Substitutions in a nanobody directed at a gamma carbonic anhydrase family protein

The target, a gamma carbonic anhydrase family protein, had the sequence: MKDTNKQHMPSIAESAFIAWNAHVCGDAELAEHTSVWFSATVRADIAPIKIGKNSNIQDNAVVHVDENIPCIVGENVTVGHGAILHSCTVKNGSTIGMGAIVLNEAVIEENSMVGAGALVTQGKTFPAGSLILGSPAKAVRSLTDEEIKAMKKNTENYVRHAAEEKERQKNRE

The starting nanobody had the sequence: QVQLQESGGGLVQAGGSLRLSCAASGNTSSILTIGWYRQAPGKEREFVAAINTGGNTIYADSVKGRFTISRDNAKNTVYLQMNSLKPEDTAVYYCASGGGSYWGQGTQVTVSS

In silico complex, binder last:
């Protein structure tokens, strides 16, 4: 019993930005104001991927899945350059640092930060609002309100930048 | 090994409701995500809904707002509440777990007008 999503077309909101050299395929759902940046891959070929409103998948990042284990990215999430999300859940307001790896069944609770290059191993979870660092990653402290606000502002900036880049890309042909 | 058993299928008129159950048994300590899939005659199997141990859910567009997936971890059972059923929902419904590609034998749902 293989490849139940082989022939699905992605469901991509009109307001989303998909860079010209990004790959989005399979049973992928991208909500309003999402963005998938240059050379990024969202490949929902053997399980679904959901990306919630205002979230961004930055340059060279990969979102992929194992059979029967969906990948769920919530609202207002930033997935940094070159990060890898594989069959995990990243809840609302969180930031995945550049080059971080989040493996199967891991759960990044709301308003958390996974540091650059961190390795979140299979099945791990941490309290909401955590700063998560290292390989293997551990929660090292709670984020401050100021840090959470900064993450939110960065995600909002990406929504604006994606709209601008979408216009530039339309004019290029 | 893990064994998945579906139940709750049957014949129902359009607009009706059914609740499917997926009971897991055997070596279940590593089962984190359970999903529902369906296959209508002559069509490929398609995703319906999934839930992880933390209660996070994902639904196919075709069933959003009509179907609700839930789980009772104490009973190792996942439920699919199907409301406002349509003839297009007619299929064999399978549950499946991640991590080992374990599948149930399926339960028939037939929605008549």
């Amino acid at each position: 019993m293989k490849d139940t999503n082989k022939q699905h077309m992605p469901s991509i909101a009109e307001s989303a930005f998909i860079a010209w050299n990004a790959h989005v395929c399979g049973d992928a759902e991208l909500a309003e104001h999402t963005s998938v940046w240059f050379s990024a891959t969202v490949r929902a070929d053997i399980a679904p991927i959901k990306i919630g409103k205002n979230s961004n998948i930055q340059d060279n990042a990969v979102v992929h899945v194992d059979e029967n284990i969906p990948c769920i990215v919530g609202e207002n999430v930033t997935v940094g350059h070159g990060a890898i999300l594989h069959s995990c859940t990243v809840k609302n307001g969180s930031t995945i640092g550049m080059g971080a790896i989040v493996l199967n069944e891991a759960v990044i609770e709301e308003n958390s930060m996974v540091g650059a290059g961190a390795l979140v191993t299979q099945g791990k979870t941490f309290p909401a609002g955590s700063l998560i660092l290292g390989s293997p990653a551990k929660a090292v402290r709670s984020l401050t309100d100021e840090e959470i606000k900064a993450m939110k502002k960065n995600t909002e900036n990406y929504v604006r930048h994606a709209a601008e880049e979408k216009e530039r890309q339309k004019n290029r042909e | 090994q893990v064994q998945l058993q579906e139940s709750g299928g049957g014949l129902v008129q359009a607009g009706g409701s059914l609740r499917l159950s997926c009971a897991a048994s055997g070596n279940t300590s590593s089962i984190l995500t359970i999903g529902w899939y369906r296959q209508a005659p002559g069509k490929e199997r398609e995703f319906v809904a999934a839930i992880n141990t933390g209660g996070n859910t994902i639904y196919a567009d075709s069933v959003k707002g009509r179907f609700t997936i839930s789980r009772d971890n104490a009973k190792n059972t996942v439920y699919l509440q199907m409301n406002s059923l349509k003839p297009e929902d007619t299929a064999v419904y399978y549950c499946a777990s991640g991590g080992g590609s374990y599948w149930g034998q399926g339960t028939q749902v037939t929605v008549s007008s």

The site consisted mainly of target loops bearing Pro48, Glu67 to Pro70, Thr89, Lys91 and Glu105 to Glu109, bordered by strand residues Glu29, Lys50 and Ile72. The nanobody met it through its three binding loops (CDR1 to CDR3) and its framework. Residues were numbered sequentially along each chain, without an antibody scheme. All structures and effects on binding were computed, not measured. Each step was compared with the parent sequence, meaning the best design up to that point.

(1) Aspartate in place of Asn56 in CDR2, with threonine in place of Ser97 in CDR3, produced tighter predicted binding. Asp56 still rested against the target's Thr89 and added a salt bridge to its Lys91, while Thr97 kept the backbone hydrogen bond to target Asn68. The binder's Thr33 also gained a backbone hydrogen bond to target Glu105. The charge pair was a plausible cause, although it was not tested alone. Both substitutions were carried forward.

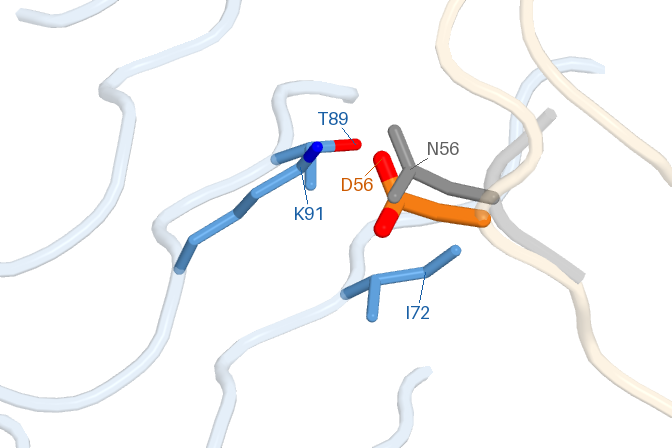
Aspartate in place of Asn56 near target Ile72, Thr89 and Lys91, with the old side chain gray, the new one orange and target residues blue. Here and below, any dashes link polar atoms that lie close in one sampled model; some don't hold up in repeat predictions, and the text doesn't count them.

(2) The mutant with tyrosine in place of Gly100 in CDR3 was expected to bind about as avidly as the parent sequence. Glycine had grazed the target's Glu67 and Asn68, whereas the ring found no lasting partner. The binder's Asn52 lost its hydrogen bond to target Thr89, apparently at little cost. Gly100 was retained.

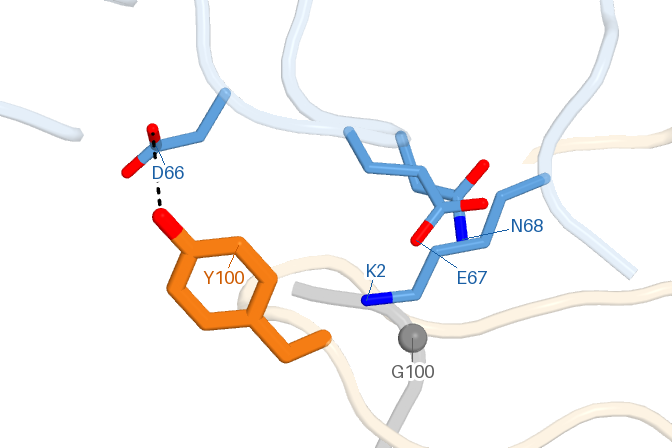
Tyrosine in place of Gly100, with target Asp66, Glu67 and Asn68.

(3) Against the parent sequence, the variant with tryptophan in place of Thr57 in CDR2 and leucine in place of Ala96 in CDR3 was predicted to bind far more weakly. Thr57 had lain at the edge of target Lys50 and Ile72, and Ala96 at the edge of target Asn68. The variant could not be placed reliably, and either larger side chain might have caused crowding. Neither was kept.

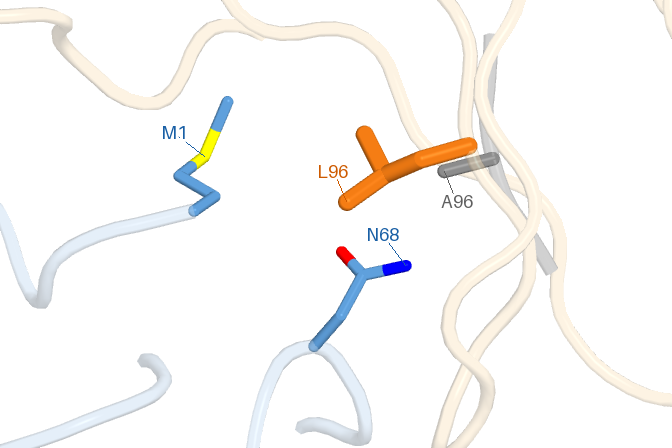
Leucine in place of Ala96, with target Met1 and Asn68.

(4) With serine in place of Gly54 in CDR2, the modelled binder gripped the target far better. Glycine had made no stable contact, and serine only brushed the target's Lys91, Val107 and Glu109. A small hydroxyl group probably suited this partly charged patch, though such light contacts did not explain the size of the gain. Ser54 entered the parent sequence.

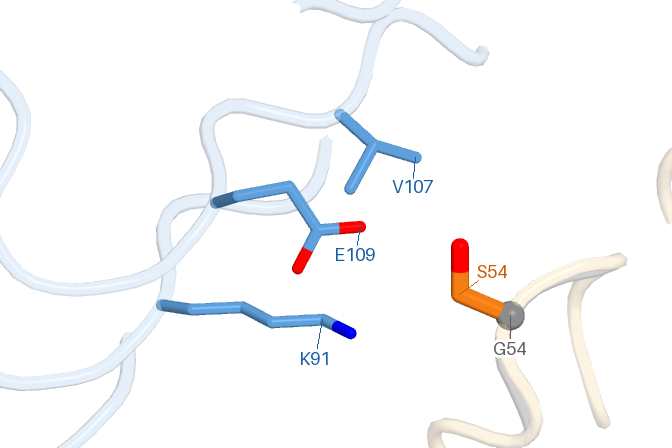
Serine in place of Gly54, with target Lys91, Val107 and Glu109.

(5) With arginine in place of Gly100, the computed affinity fell. Although glycine had bordered the target's acidic Glu67, arginine formed no salt bridge or other persistent contact. The contacts did not show why it fared worse than tyrosine had, and it was discarded.

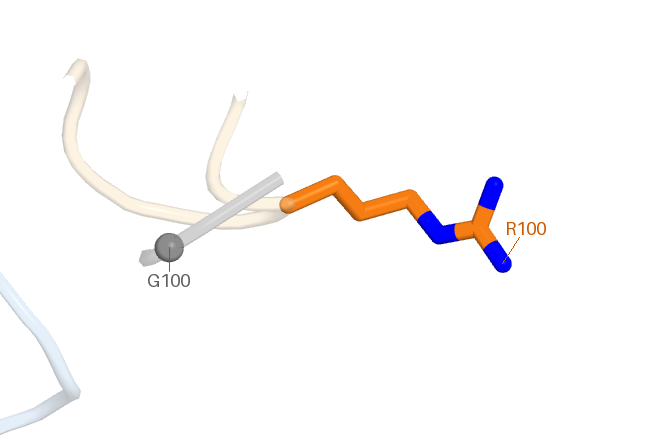
Arginine in place of Gly100, with the earlier binder laid onto the new pose and no target residue close enough to draw.

(6) The predicted grip of the variant with alanine in place of Ser54 loosened. Alanine settled against target Val107 but no longer reached Lys91 or Glu109. Since the two side chains differ only by a hydroxyl, that group appeared to be worth more than the nonpolar contact. Serine stayed.

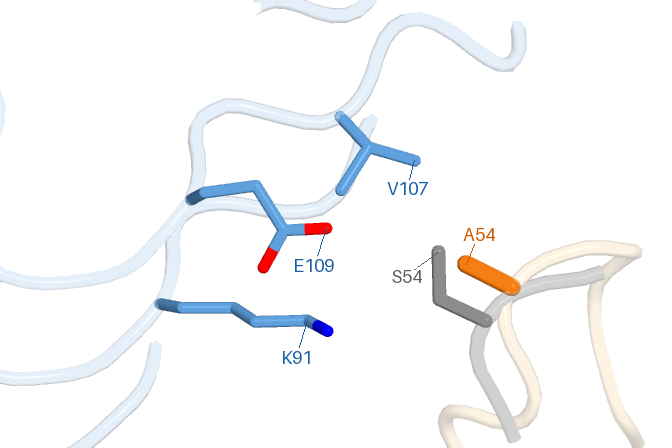
Alanine in place of Ser54, with target Lys91, Val107 and Glu109.

(7) Tyrosine in place of Ser54 produced much weaker predicted binding. It lay against the target's Val107 and Thr125 and hydrogen-bonded to the backbone of Gly123, but the binder's Asn52 and Asp56 both lost their hold on target Thr89. The ring seemed to make its contacts by displacing the rest of CDR2, and it was rejected.

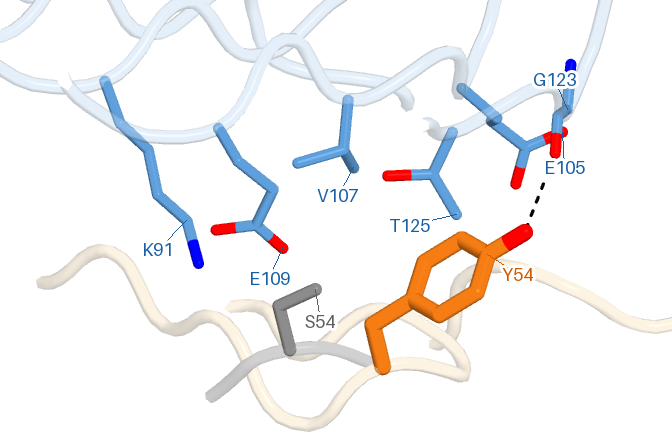
Tyrosine in place of Ser54, with target residues including Val107, Gly123 and Thr125.

(8) The mutant with methionine in place of Ile34 in CDR1 was expected to bind more avidly than the parent sequence. Neither residue touched the target consistently, so the contacts offered no explanation. This position usually faces the nanobody core, where methionine might have altered the support for neighbouring Leu32 and Thr33. Met34 was carried forward.

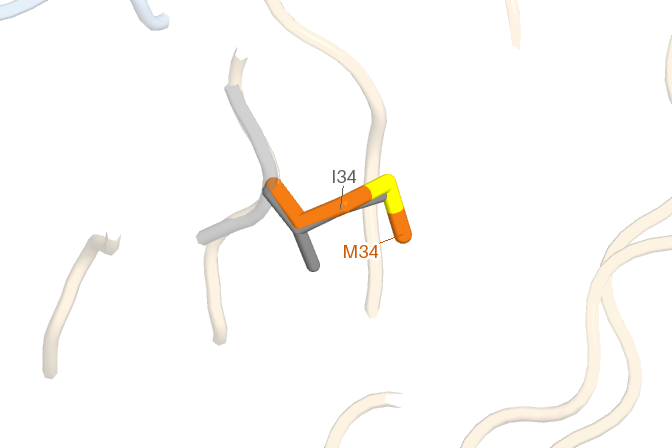
Methionine in place of Ile34, with no target residue close enough to draw.

(9) Compared with the parent sequence, the variant with aspartate in place of Leu32 in CDR1 and tryptophan in place of Thr97 bound far more weakly in the prediction. Leu32 had leaned on target Glu105, and the Thr97 backbone had bonded to target Asn68. No dependable binding arrangement emerged. Repulsion between aspartate and Glu105, the bulk of tryptophan, or both could have been responsible, and both were dropped.

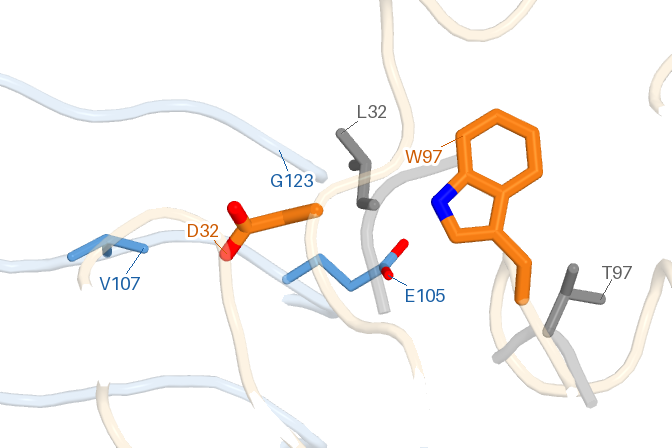
Aspartate in place of Leu32 and tryptophan in place of Thr97, with target Glu105, Val107 and Gly123.

(10) With isoleucine in place of Ser54, the modelled binder gripped the target far worse. Serine's light contacts gave way to packing on target Val107, and the binder's Trp103 picked up target Met1, but Asp56 came away from target Thr89. As with tyrosine, added bulk appeared to unsettle the loop. Serine was retained.

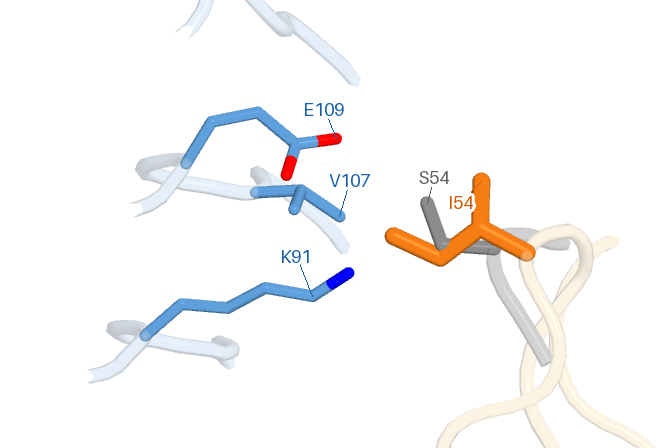
Isoleucine in place of Ser54, with target Lys91, Val107 and Glu109.

(11) With leucine in place of Ser54, the computed affinity fell steeply. Leucine also met target Val107, while the binder's Asn52 and Asp56 lost target Thr89 and its Ile58 lost target Lys50. Moving the branch point therefore did not help, which suggested that size mattered more than shape. Leucine was set aside.

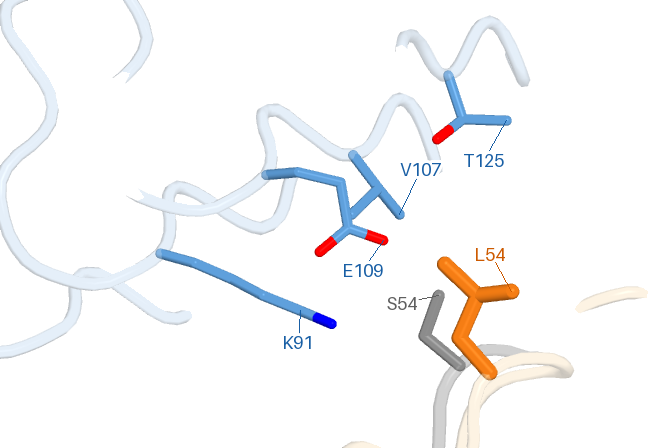
Leucine in place of Ser54, with target Lys91, Val107, Glu109 and Thr125.

(12) The predicted grip of the variant with leucine in place of Asp56 and tryptophan in place of Ile58, both in CDR2, loosened greatly. Leucine could not reproduce the salt bridge to target Lys91, and tryptophan may have been too large for the patch of target Pro48, Lys50, Pro70 and Ile72 that Ile58 had covered. The modelled complex was too uncertain to separate these effects, and neither substitution was adopted.

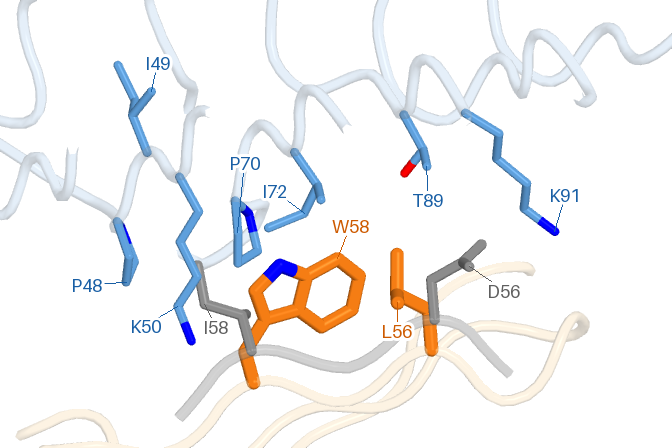
Leucine in place of Asp56 and tryptophan in place of Ile58, with target residues including Pro48, Lys50, Pro70 and Lys91.

(13) Asparagine in place of Gly98 in CDR3 produced far weaker predicted binding. Glycine had skimmed the target's Glu67, Asn68 and Ile69, and the variant had no trustworthy position on the target. The loop may have needed the close approach or the backbone angles that glycine permits, so Gly98 remained.

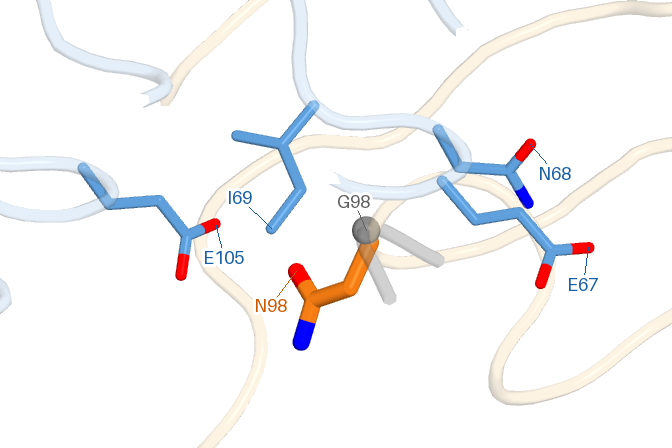
Asparagine in place of Gly98, laid onto the earlier design's pose, with target Glu67, Asn68, Ile69 and Glu105.

(14) The mutant with isoleucine in place of Asp56 was expected to bind much less avidly than the parent sequence. Its placement was unreliable, but this single substitution showed the importance of the position. A branched hydrocarbon was presumably a poor replacement for a carboxylate lying against target Thr89 and paired with Lys91. Aspartate was kept.

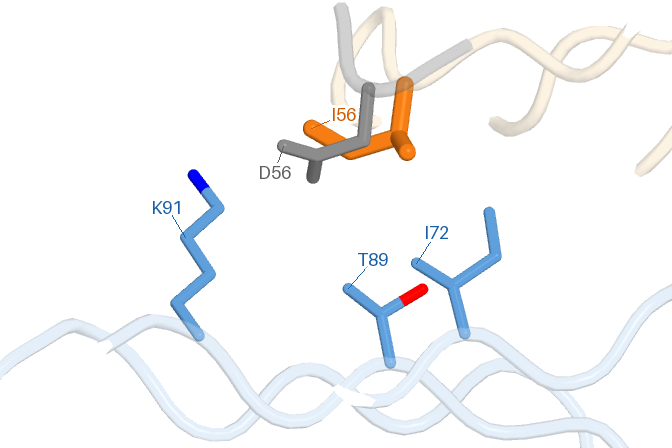
Isoleucine in place of Asp56, with target Ile72, Thr89 and Lys91.

(15) Set beside the parent sequence, the variant with isoleucine in place of Asp56 and leucine in place of Ile58 was predicted to bind far more weakly. Again no credible complex was obtained. Because Ile56 alone had done similar damage, little could be inferred about leucine on the patch around target Pro70. Both were discarded.

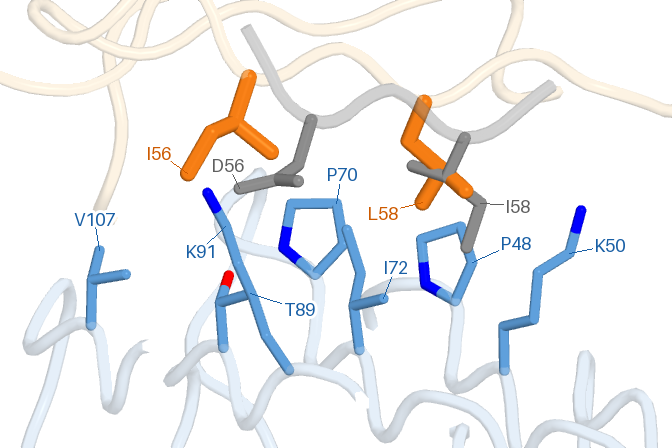
Isoleucine in place of Asp56 and leucine in place of Ile58, with target residues including Pro48, Pro70, Thr89 and Lys91.

(16) With arginine in place of Gly99 and valine in place of Gly100, both in CDR3, the modelled binder gripped the target far worse. The backbone-to-backbone hydrogen bond between Gly99 and target Glu67 disappeared. Arginine merely grazed target Ile69 and Gln122, and valine made no lasting contact. Either side chain could have reshaped the loop, and both glycines were retained.

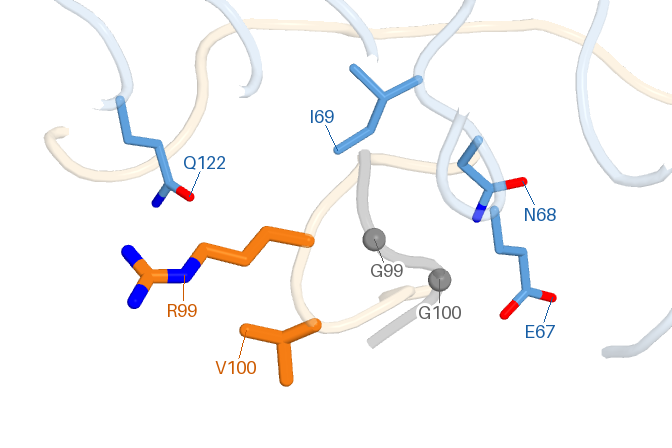
Arginine in place of Gly99 and valine in place of Gly100, with target Glu67, Asn68, Ile69 and Gln122.

(17) With glycine in place of Ser54 and serine in place of Thr97, both starting residues, the computed affinity fell. Position 54 lost its light contacts, while Ser97 kept the backbone bond to target Asn68. The binder's Ser101 replaced Gly99 in bonding to target Glu67, and its Thr33 reached target Ile69. Given step 4, losing Ser54 was the likelier cause, and the parent sequence stood.

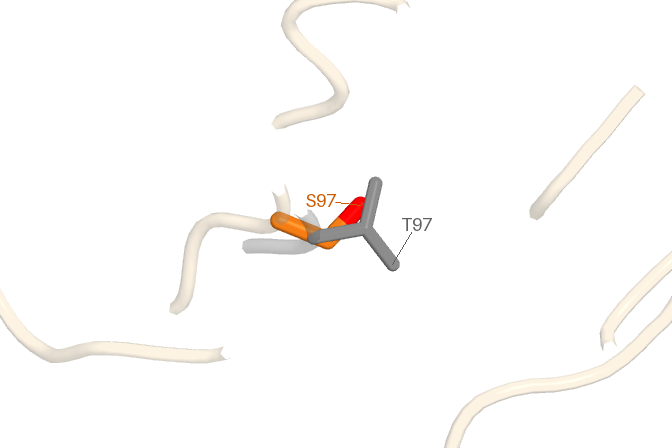
Serine in place of Thr97, with no target residue close enough to draw.

(18) The predicted grip of the variant with tryptophan in place of Ser54 and phenylalanine in place of Thr57 loosened markedly. Tryptophan pressed on target Val107, and phenylalanine only brushed target Ile72. The same contacts with target Thr89 and Lys50 were lost as in step 11, consistent with excess bulk at position 54, although phenylalanine may have contributed. Neither was kept.

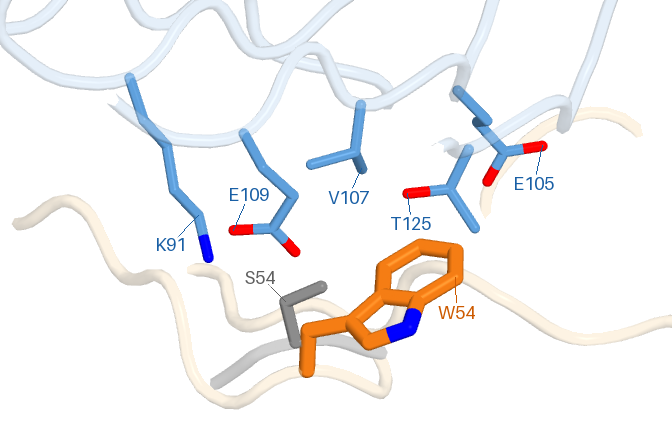
Tryptophan in place of Ser54, with target residues including Lys91, Val107 and Glu109.

The best design overall was that of step 8, carrying Met34, Ser54, Asp56 and Thr97. Its interface was modelled with confidence, and it was predicted to bind far better than the starting nanobody.

Its sequence was: QVQLQESGGGLVQAGGSLRLSCAASGNTSSILTMGWYRQAPGKEREFVAAINTSGDTIYADSVKGRFTISRDNAKNTVYLQMNSLKPEDTAVYYCATGGGSYWGQGTQVTVSS

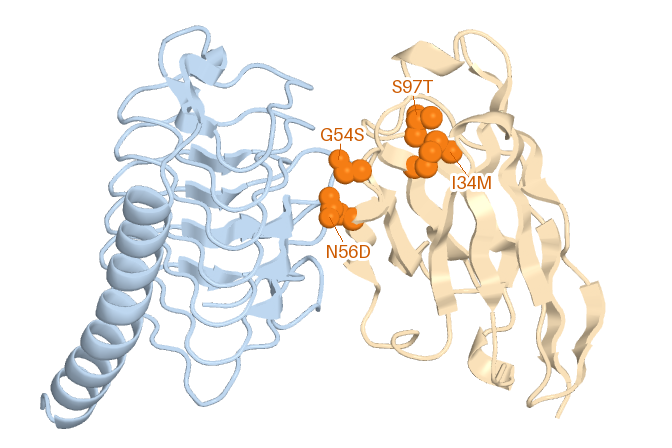
The whole final complex, with the target pale blue, the binder pale orange and the side chains that differ from the start as orange spheres.

Taken together, the predictions favored a closely fitted CDR2, with a small polar serine at 54, an acidic residue at 56 facing target Lys91, Asn52 bonded to target Thr89, and Ile58 covering target Pro48, Lys50, Pro70 and Ile72. In CDR3 they favored compact residues, including glycines at 98 and 99, with the backbone at 97 and 99 bonding to target Asn68 and Glu67. In CDR1, Leu32 and Thr33 held target Glu105, and methionine was preferred at 34 without direct contact. Among binder positions never varied, Tyr37 and Trp103 met target Asn68, Phe47 and Ala50 met the two target prolines, and Lys64 paired with target Glu29, which also lay near the like charge of Asp61.

The predictions disfavored nonpolar or large side chains at 54, hydrophobic residues at 56, asparagine at 98 and arginine at 100. Added bulk at 57, 58, 96, 97 or 99 and an acid at 32 were also suspect, though tested only in pairs. New contacts with target Val107 never compensated for disturbing the fit of CDR2 against target Thr89.